Q: The target is hemerythrin from Cyanophyceae: MATWNESLKIGVPLIDVQHQQLFDQMDLLVDSIRNKKDFKQIKNILHFLKMYVANHFGYEEQCMHLYKCPMAGQNQLAHLYFNKRLTEIEVLVDSAQSLDHVADKVSQELIHWFVNHVRGIDSNLGPCAQPTG

The starting minibinder is: ESLAKALAKAAKEHGLPDDDFIKDLINVFEKYEKDRKKMVKAFKKVFEKHPDKLEKYIKKFKKIDLSDPDNLILFALFVITQILQEKQ

This is the structural model for those sequences.
Amino acid sequence: MATWNESLKIGVPLIDVQHQQLFDQMDLLVDSIRNKKDFKQIKNILHFLKMYVANHFGYEEQCMHLYKCPMAGQNQLAHLYFNKRLTEIEVLVDSAQSLDHVADKVSQELIHWFVNHVRGIDSNLGPCAQPTG
Amino acid sequence: ESLAKALAKAAKEHGLPDDDFIKDLINVFEKYEKDRKKMVKAFKKVFEKHPDKLEKYIKKFKKIDLSDPDNLILFALFVITQILQEKQ
Repeated sequence: MATWNESLKIGVPLIDVQHQQLFDQMDLLVDSIRNKKDFKQIKNILHFLKMYVANHFGYEEQCMHLYKCPMAGQNQLAHLYFNKRLTEIEVLVDSAQSLDHVADKVSQELIHWFVNHVRGIDSNLGPCAQPTG
Repeated sequence: ESLAKALAKAAKEHGLPDDDFIKDLINVFEKYEKDRKKMVKAFKKVFEKHPDKLEKYIKKFKKIDLSDPDNLILFALFVITQILQEKQ
């Protein structure tokens, strides 16, 4: 089932697309673990996800800094938390433990957390940026 | 809304009209979103037409095995994102 839906849009088109692709990649990771894809495929998805997250967080933080958004510091701290959780999941996959437990951790600690992050913090970027059209 | 439509819409709002490379990448994704084999072949052709652009972005993704067709699709989509972000 796709996590992304239109209610998660914050009104900044490039960031909305990045959010959609992030959720698609996290959903793919969960599905790949549950469908018991080989470790190389799962590690490739994780490696790409880490690169995409770093790029997206960097761009989003630059936008919040440029527009002097009040939530900019809070956003950076939230992003550090997410990166820590993502690294812990990478370690679990590398240790070759039960992959079913890992799928549940991705769903709860990354996907659900990121939904709340988008709604609670990223949603402030649209009004802060004062889009001109 | 599909990712291809959302990406094309975002690119249009960013105003990227005259770069053949990004236009080709977006057109491939829109045209072949439902046919991964054709999409992979078309992306390869776009990169073959723009070797300097390929060389530029592949350096950023040294750890990704582009012989894997799924990774090639992800690379192409990420390159589109990079190009749009560079427009400031």

A: All structures and outcomes here are computed predictions, with no experimental confirmation.

Q: Does the E1Y/Q85K variant of the binder enhance predicted binding to the target?

A: No, it greatly reduces predicted binding. Binder E1 originally makes a backbone hydrogen bond to target Q20, despite lying near the like-charged E6, while binder Q85 hydrogen-bonds to target N55 and rests against Y59. The variant cannot be placed reliably on the target, so its contacts are unknown, and neither mutation can be singled out.

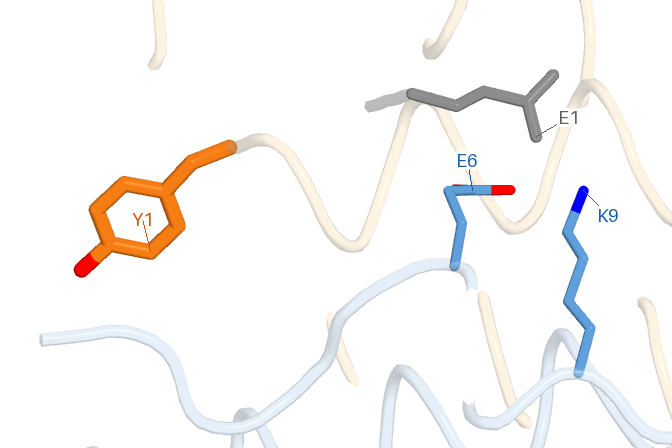
E1Y laid onto the earlier pose near target E6 and K9, with the old side chain gray, the new one orange and target residues blue. Only one of the repeated predictions is pictured each time, with dashes for its possible hydrogen bonds; the discussion ignores those that don't recur across predictions.

Q: Would D68Y be expected to bind less well than the starting design?

A: No, comparable binding is expected. The binder's loop aspartate only grazes target N44, whereas tyrosine lies against K40 and N44. The added contact apparently contributes little, and the starting design stays.

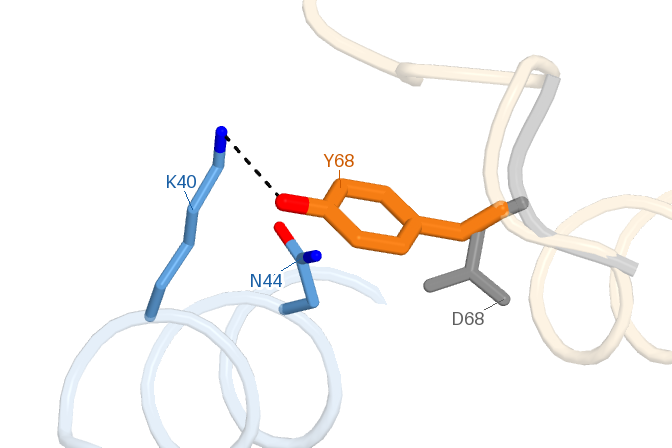
D68Y beside target K40 and N44.

Q: How would H14Y/Q85F change the interaction?

A: It is predicted to weaken it severely. Beforehand, binder H14 sits against target L14, and binder Q85 engages target N55 and Y59; afterward, no dependable binding pose emerges. Phenylalanine cannot reproduce glutamine's hydrogen bond, which may matter, although the tyrosine could also be responsible.

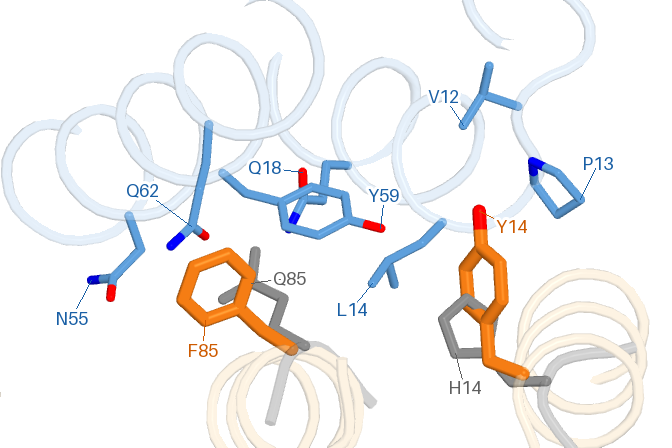
H14Y/Q85F with target residues including L14, Q18, N55 and Y59.

Q: If the F75A variant were made, would it be predicted to lose grip on the target?

A: No, its modelled grip tightens, making it the best design so far. F75, in binder helix 5, has no consistent target contact, yet alanine there nestles against target F48. Binder Q85 also gains a hydrogen bond to target Q18. Removing the bulky ring plausibly lets the helix settle more snugly. F75A is carried forward.

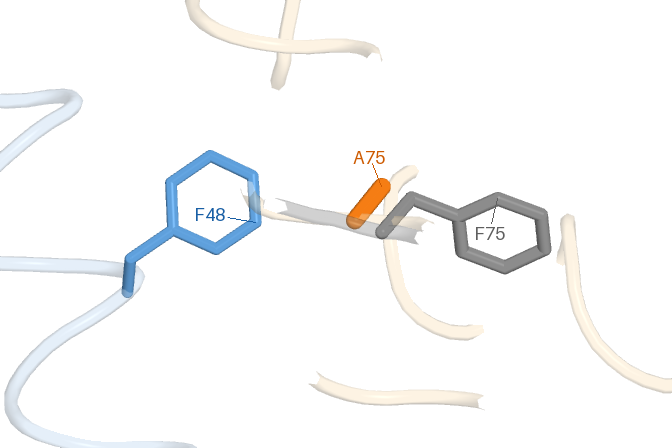
F75A beside target F48.

Q: Would L7N/N71H/L77I be predicted to mature affinity?

A: No, it sharply erodes predicted affinity. Binder L7 and N71 lean on target V17 and F48, respectively, and neither replacement keeps a lasting contact. Binder I77 meets target L14, V17 and Q21, where leucine only brushes Q21 and Y52, but the whole pose shifts. Despite new hydrogen bonds from binder T81 and Q85, the backbone bonds to target Q20 and Y52 disappear, and binder A75 leaves target F48. Losing nonpolar anchors may outweigh the gains.

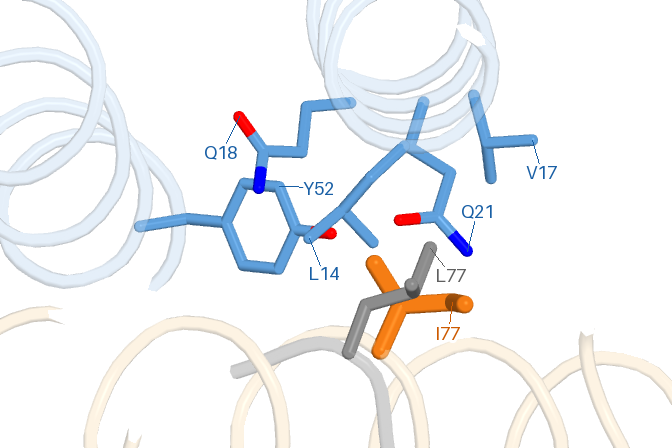
L77I near target L14, V17, Q18, Q21 and Y52, with the old binder laid onto the new pose.

Q: Would S2E/E13K/Q82R be expected to bind less well than the best design so far?

A: Yes, weaker binding is predicted. Binder position 2 still skims target Q20, and position 13 still lies on target P13. Binder R82 makes fuller contact with target N55 than glutamine does, and binder N71 gains a hydrogen bond to target N44. These contacts do not explain the decline.

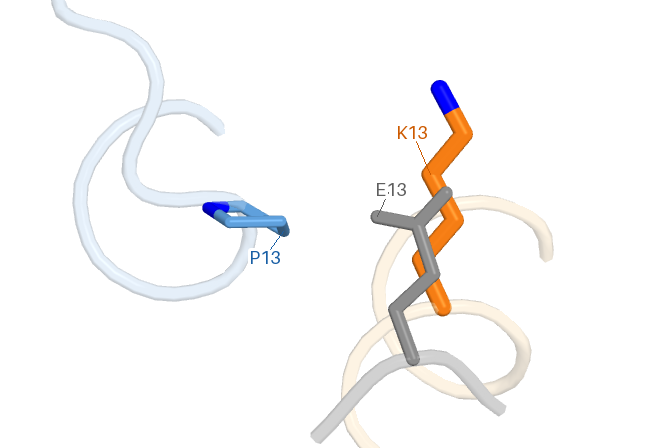
E13K beside target P13.

Q: How would L74A change the interaction?

A: It is expected to weaken it. Like leucine, alanine at this helix 5 position touches target F48 and keeps the backbone hydrogen bond to target Y52. The partners are unchanged, so the likely cost is that a methyl group covers less of the aromatic surface.

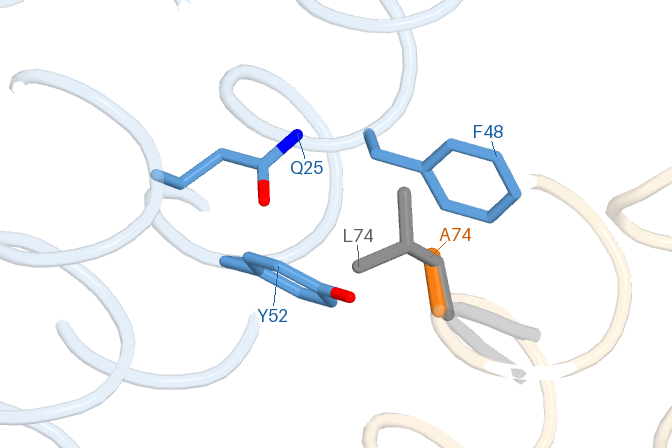
L74A with target Q25, F48 and Y52.

Q: If A6K/H14F were made, would the binder be expected to lose grip?

A: Yes, its predicted grip loosens. In binder helix 1, A6 lightly touches target V17 and Q20, while lysine only grazes Q20. Position 14 trades target L14 for P13, and binder E1 loses its backbone hydrogen bond to target Q20. The helix may sit less comfortably, though this candidate cannot separate the two mutations.

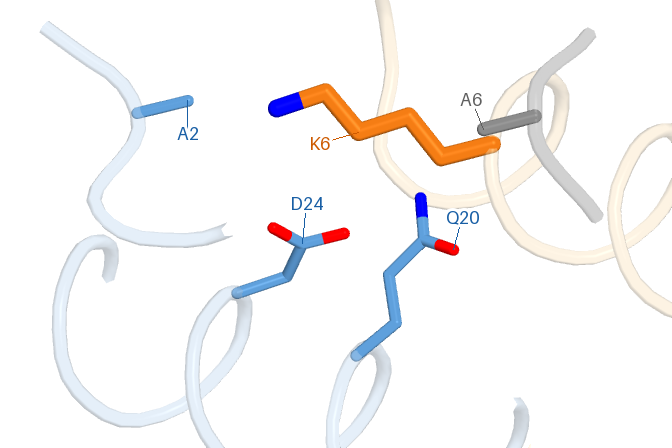
A6K near target A2, Q20 and D24, with the old binder laid onto the new pose.

Q: Would A10W/E13W count as predicted affinity maturation?

A: No, computed affinity falls. Binder A10 fits against target P13 and V17, but tryptophan retains only P13. Binder E13 also rests on target P13, and its replacement finds no stable partner. This face of helix 1 seems to lack room for such large rings.

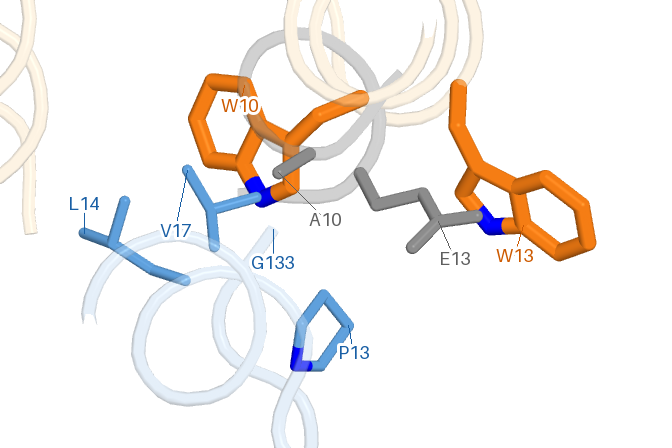
A10W/E13W with target P13, L14, V17 and G133.

Q: Does K53R enhance modelled binding?

A: No, predicted binding is essentially unaltered. Neither lysine nor arginine at this helix 4 position engages the target consistently, and the charge is conserved. Binder L77 gains contact with target Q21, but the mutation is not kept.

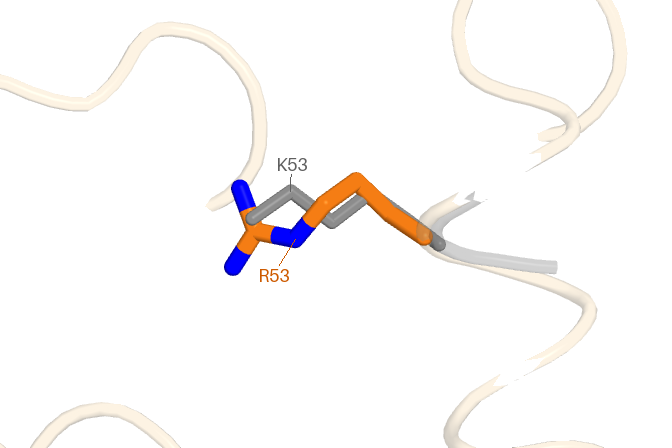
K53R, with no target residue close enough to be drawn.

Q: Would H14F alone be predicted to bind less well than the best design so far?

A: Yes, weaker binding is expected. Both rings lie against target L14, so the contacts offer no clear cause. Histidine's smaller, more polar ring may suit this spot better.

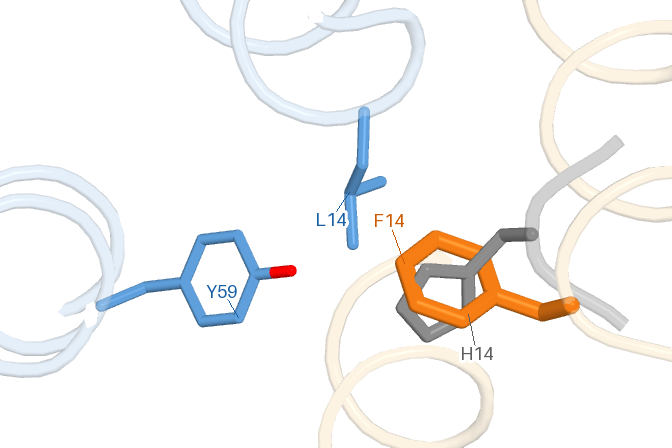
H14F with target L14 and Y59.

Q: How would I64M/Q82N change the interaction?

A: It would weaken it, according to the prediction. Binder loop residue I64 spans target H47 and F48, whereas methionine reaches only F48. Binder F61 and N71 also lose target F48, and binder E1 loses its bond to target Q20. Binder N82 gains a hydrogen bond to target N55 and binder L77 meets target Q21, but these may not offset looser packing around F48.

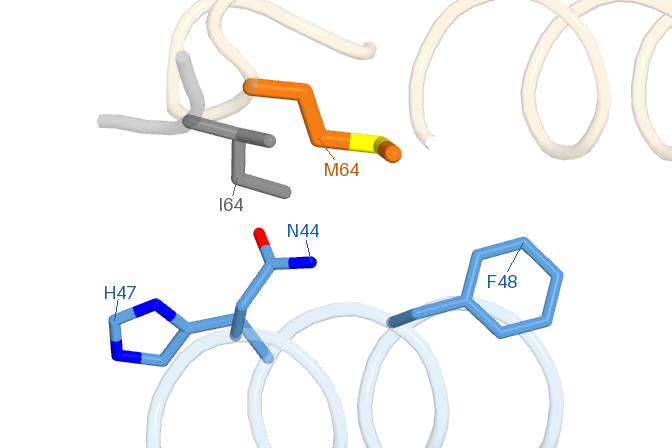
I64M with target N44, H47 and F48.

Q: If V28T/L74R were made, would the binder be expected to lose grip?

A: No, its grip is predicted to tighten, and both mutations join the best design so far. Position 28, in binder helix 2, has no regular target contact either way. Binder R74 preserves leucine's contact with target F48 and the backbone bond to Y52, while binder T81 gains a hydrogen bond to target Q21. Arginine's long hydrocarbon stem may supply packing that alanine cannot, though the credit belongs to the pair.

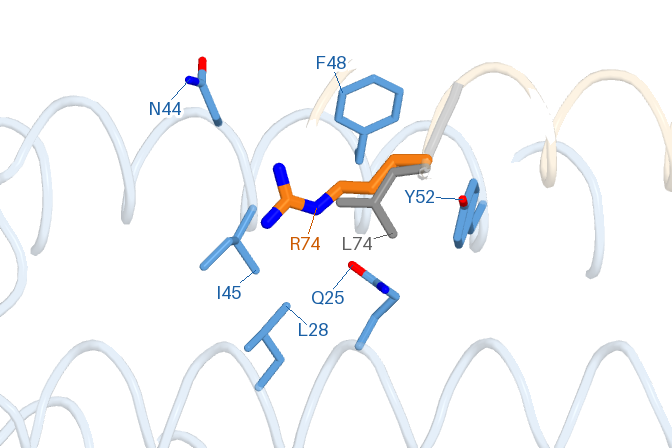
L74R with target residues including I45, F48 and Y52.

Q: Would K60Q/K63G be expected to mature affinity?

A: Yes, it matures predicted affinity, and both mutations are carried forward. Binder K60, in helix 4, lies against target M51, which glutamine merely brushes. Loop position 63 has no persistent partner before or after. The contacts leave the gain unexplained; reduced positive charge or a more accommodating loop are possibilities.

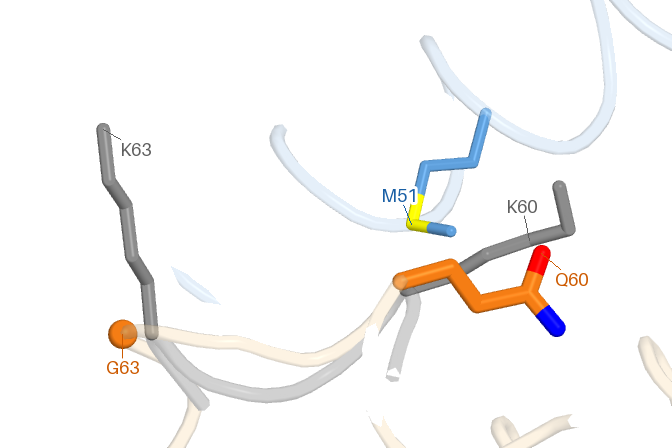
K60Q/K63G with target M51.

Q: Does A6K/H14F/I58K enhance predicted binding?

A: No, it reduces modelled binding. Binder K6 forms a salt bridge with target E6 in place of alanine's light contacts, position 14 stays on target L14, and position 58 still has no firm partner. Target V17 gains binder L3 but loses binder A10, and binder E1's backbone bond to target Q20 disappears. The salt bridge may come at the expense of how helix 1 sits.

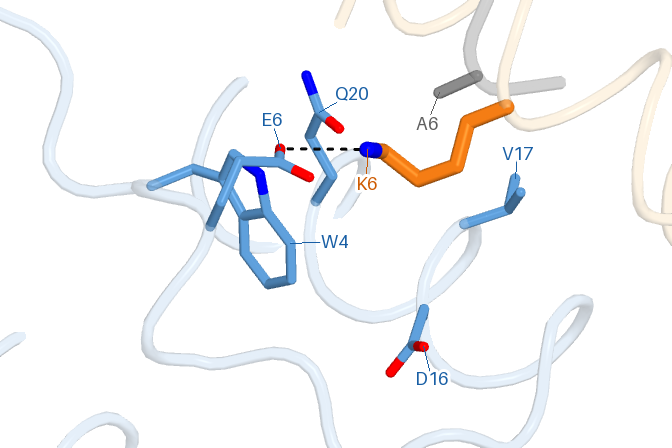
A6K with target W4, E6, D16, V17 and Q20.

Q: Would Q82D be expected to bind less well than the best design so far?

A: No, comparable binding is predicted. Aspartate turns a glancing contact with target N55 into a hydrogen bond. Binder Q85 switches to the backbone of N55 and also bonds to target Q18, while binder T81 loses target Q18 and Q21. Gains and losses seem to cancel, and the mutation is not kept.

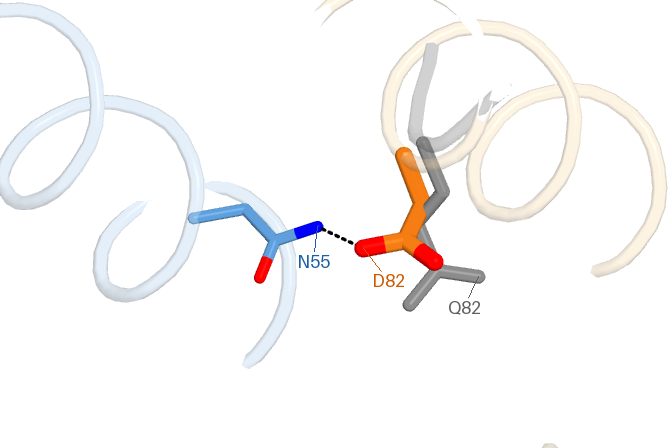
Q82D beside target N55.

Q: How would A6K alone change the interaction?

A: It is predicted to weaken it. Where alanine skims target V17 and Q20, lysine makes a salt bridge to E6 and a hydrogen bond to Q20. However, binder E1 loses its backbone bond to target Q20, and binder L3 leaves target Q21. Attractive new contacts can apparently displace more useful ones nearby.

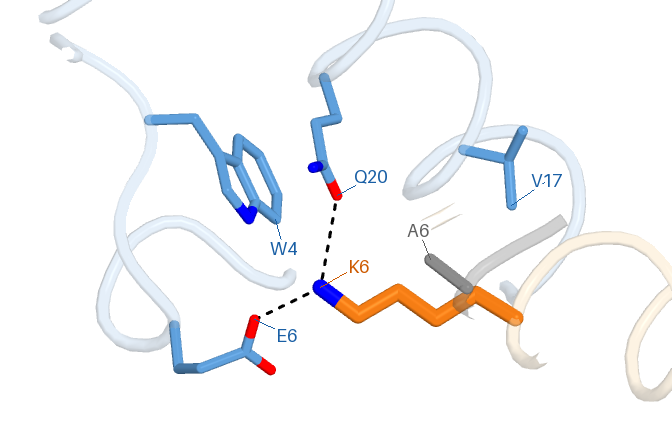
A6K with target W4, E6, V17 and Q20.

Q: If K53R/T81L/Q82D were made, would the binder be expected to lose grip?

A: No, its computed grip tightens, and all three mutations are kept. Binder T81 rests on target Q18 and hydrogen-bonds to Q21, whereas leucine lightly touches L14, V17, Q18 and Q21. Binder D82 bonds to target N55, binder Q85 bonds to target Q18 and the N55 backbone, and binder R53 has no steady partner. K53R and Q82D each change little alone, which suggests that leucine helps beside this partly nonpolar patch, but no candidate isolates it.

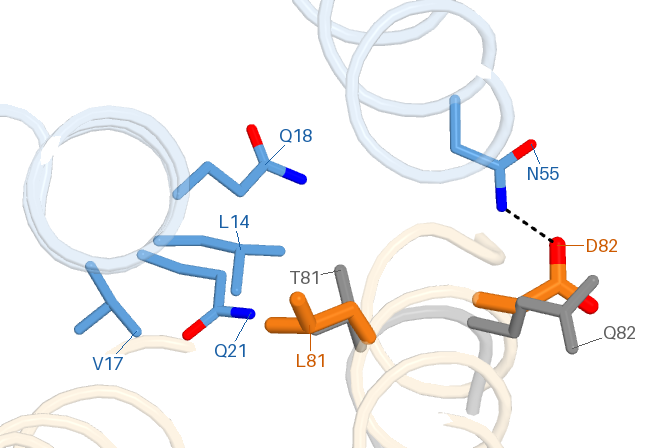
T81L/Q82D with target L14, V17, Q18, Q21 and N55.

Q: Would H14F/F43L/L84I be expected to mature affinity?

A: No, predicted affinity drops steeply. Binder positions 14 and 84 both remain against target L14, and position 43, in helix 3, has no sustained target contact either way. Elsewhere, binder A10, E13 and R74 lose target V17, P13 and I45, respectively. H14F is unfavorable alone, and the other mutations may further disturb the binder's shape.

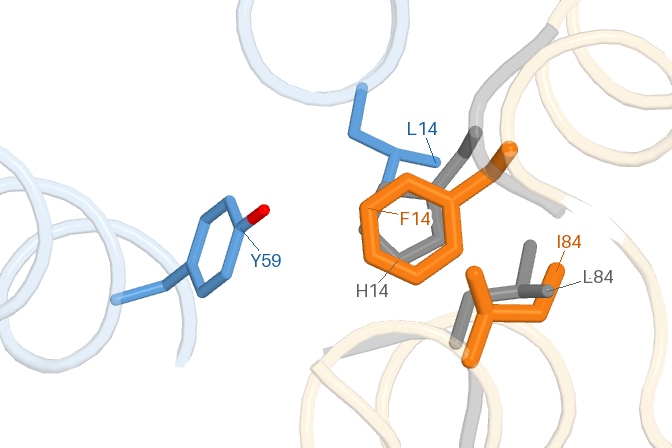
H14F/L84I with target L14 and Y59.

Q: Which design is best overall?

A: The one carrying V28T/K53R/K60Q/K63G/L74R/F75A/T81L/Q82D. It is predicted to bind far better than the starting design, with a confidently modelled interface. Its sequence is: ESLAKALAKAAKEHGLPDDDFIKDLINTFEKYEKDRKKMVKAFKKVFEKHPDRLEKYIKQFKGIDLSDPDNLIRAALFVILDILQEKQ

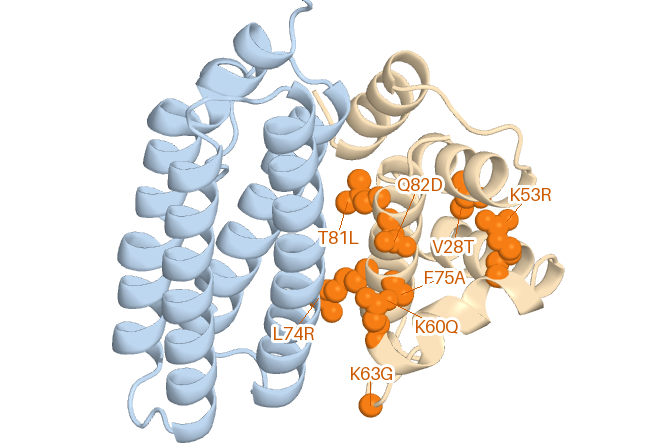
The whole final complex, with the target pale blue, the binder pale orange and side chains that differ from the start as orange spheres.

Q: What does this target want from a binder?

A: The predictions favor close packing around target F48, supplied by binder F61, I64, N71, a long side chain at 74 and a small one at 75. Binder F78 adds an aromatic ring against target M51, Y52 and N55. Farther along helix 5, they favor leucine at 81 together with aspartate at 82, and glutamine at 85 to hydrogen-bond with target Q18 and N55. Both candidates that replace Q85 lose a reliable pose, though each carries another mutation.

On helix 1, the predictions favor leucines at 3 and 7, alanines at 6 and 10, and histidine at 14, lining target P13, L14, V17, Q20 and Q21. They disfavor lysine at 6, phenylalanine at 14, paired tryptophans at 10 and 13, and alanine at 74. Overall, they favor preserving this snug fit over adding a salt bridge or hydrogen bond that disturbs it.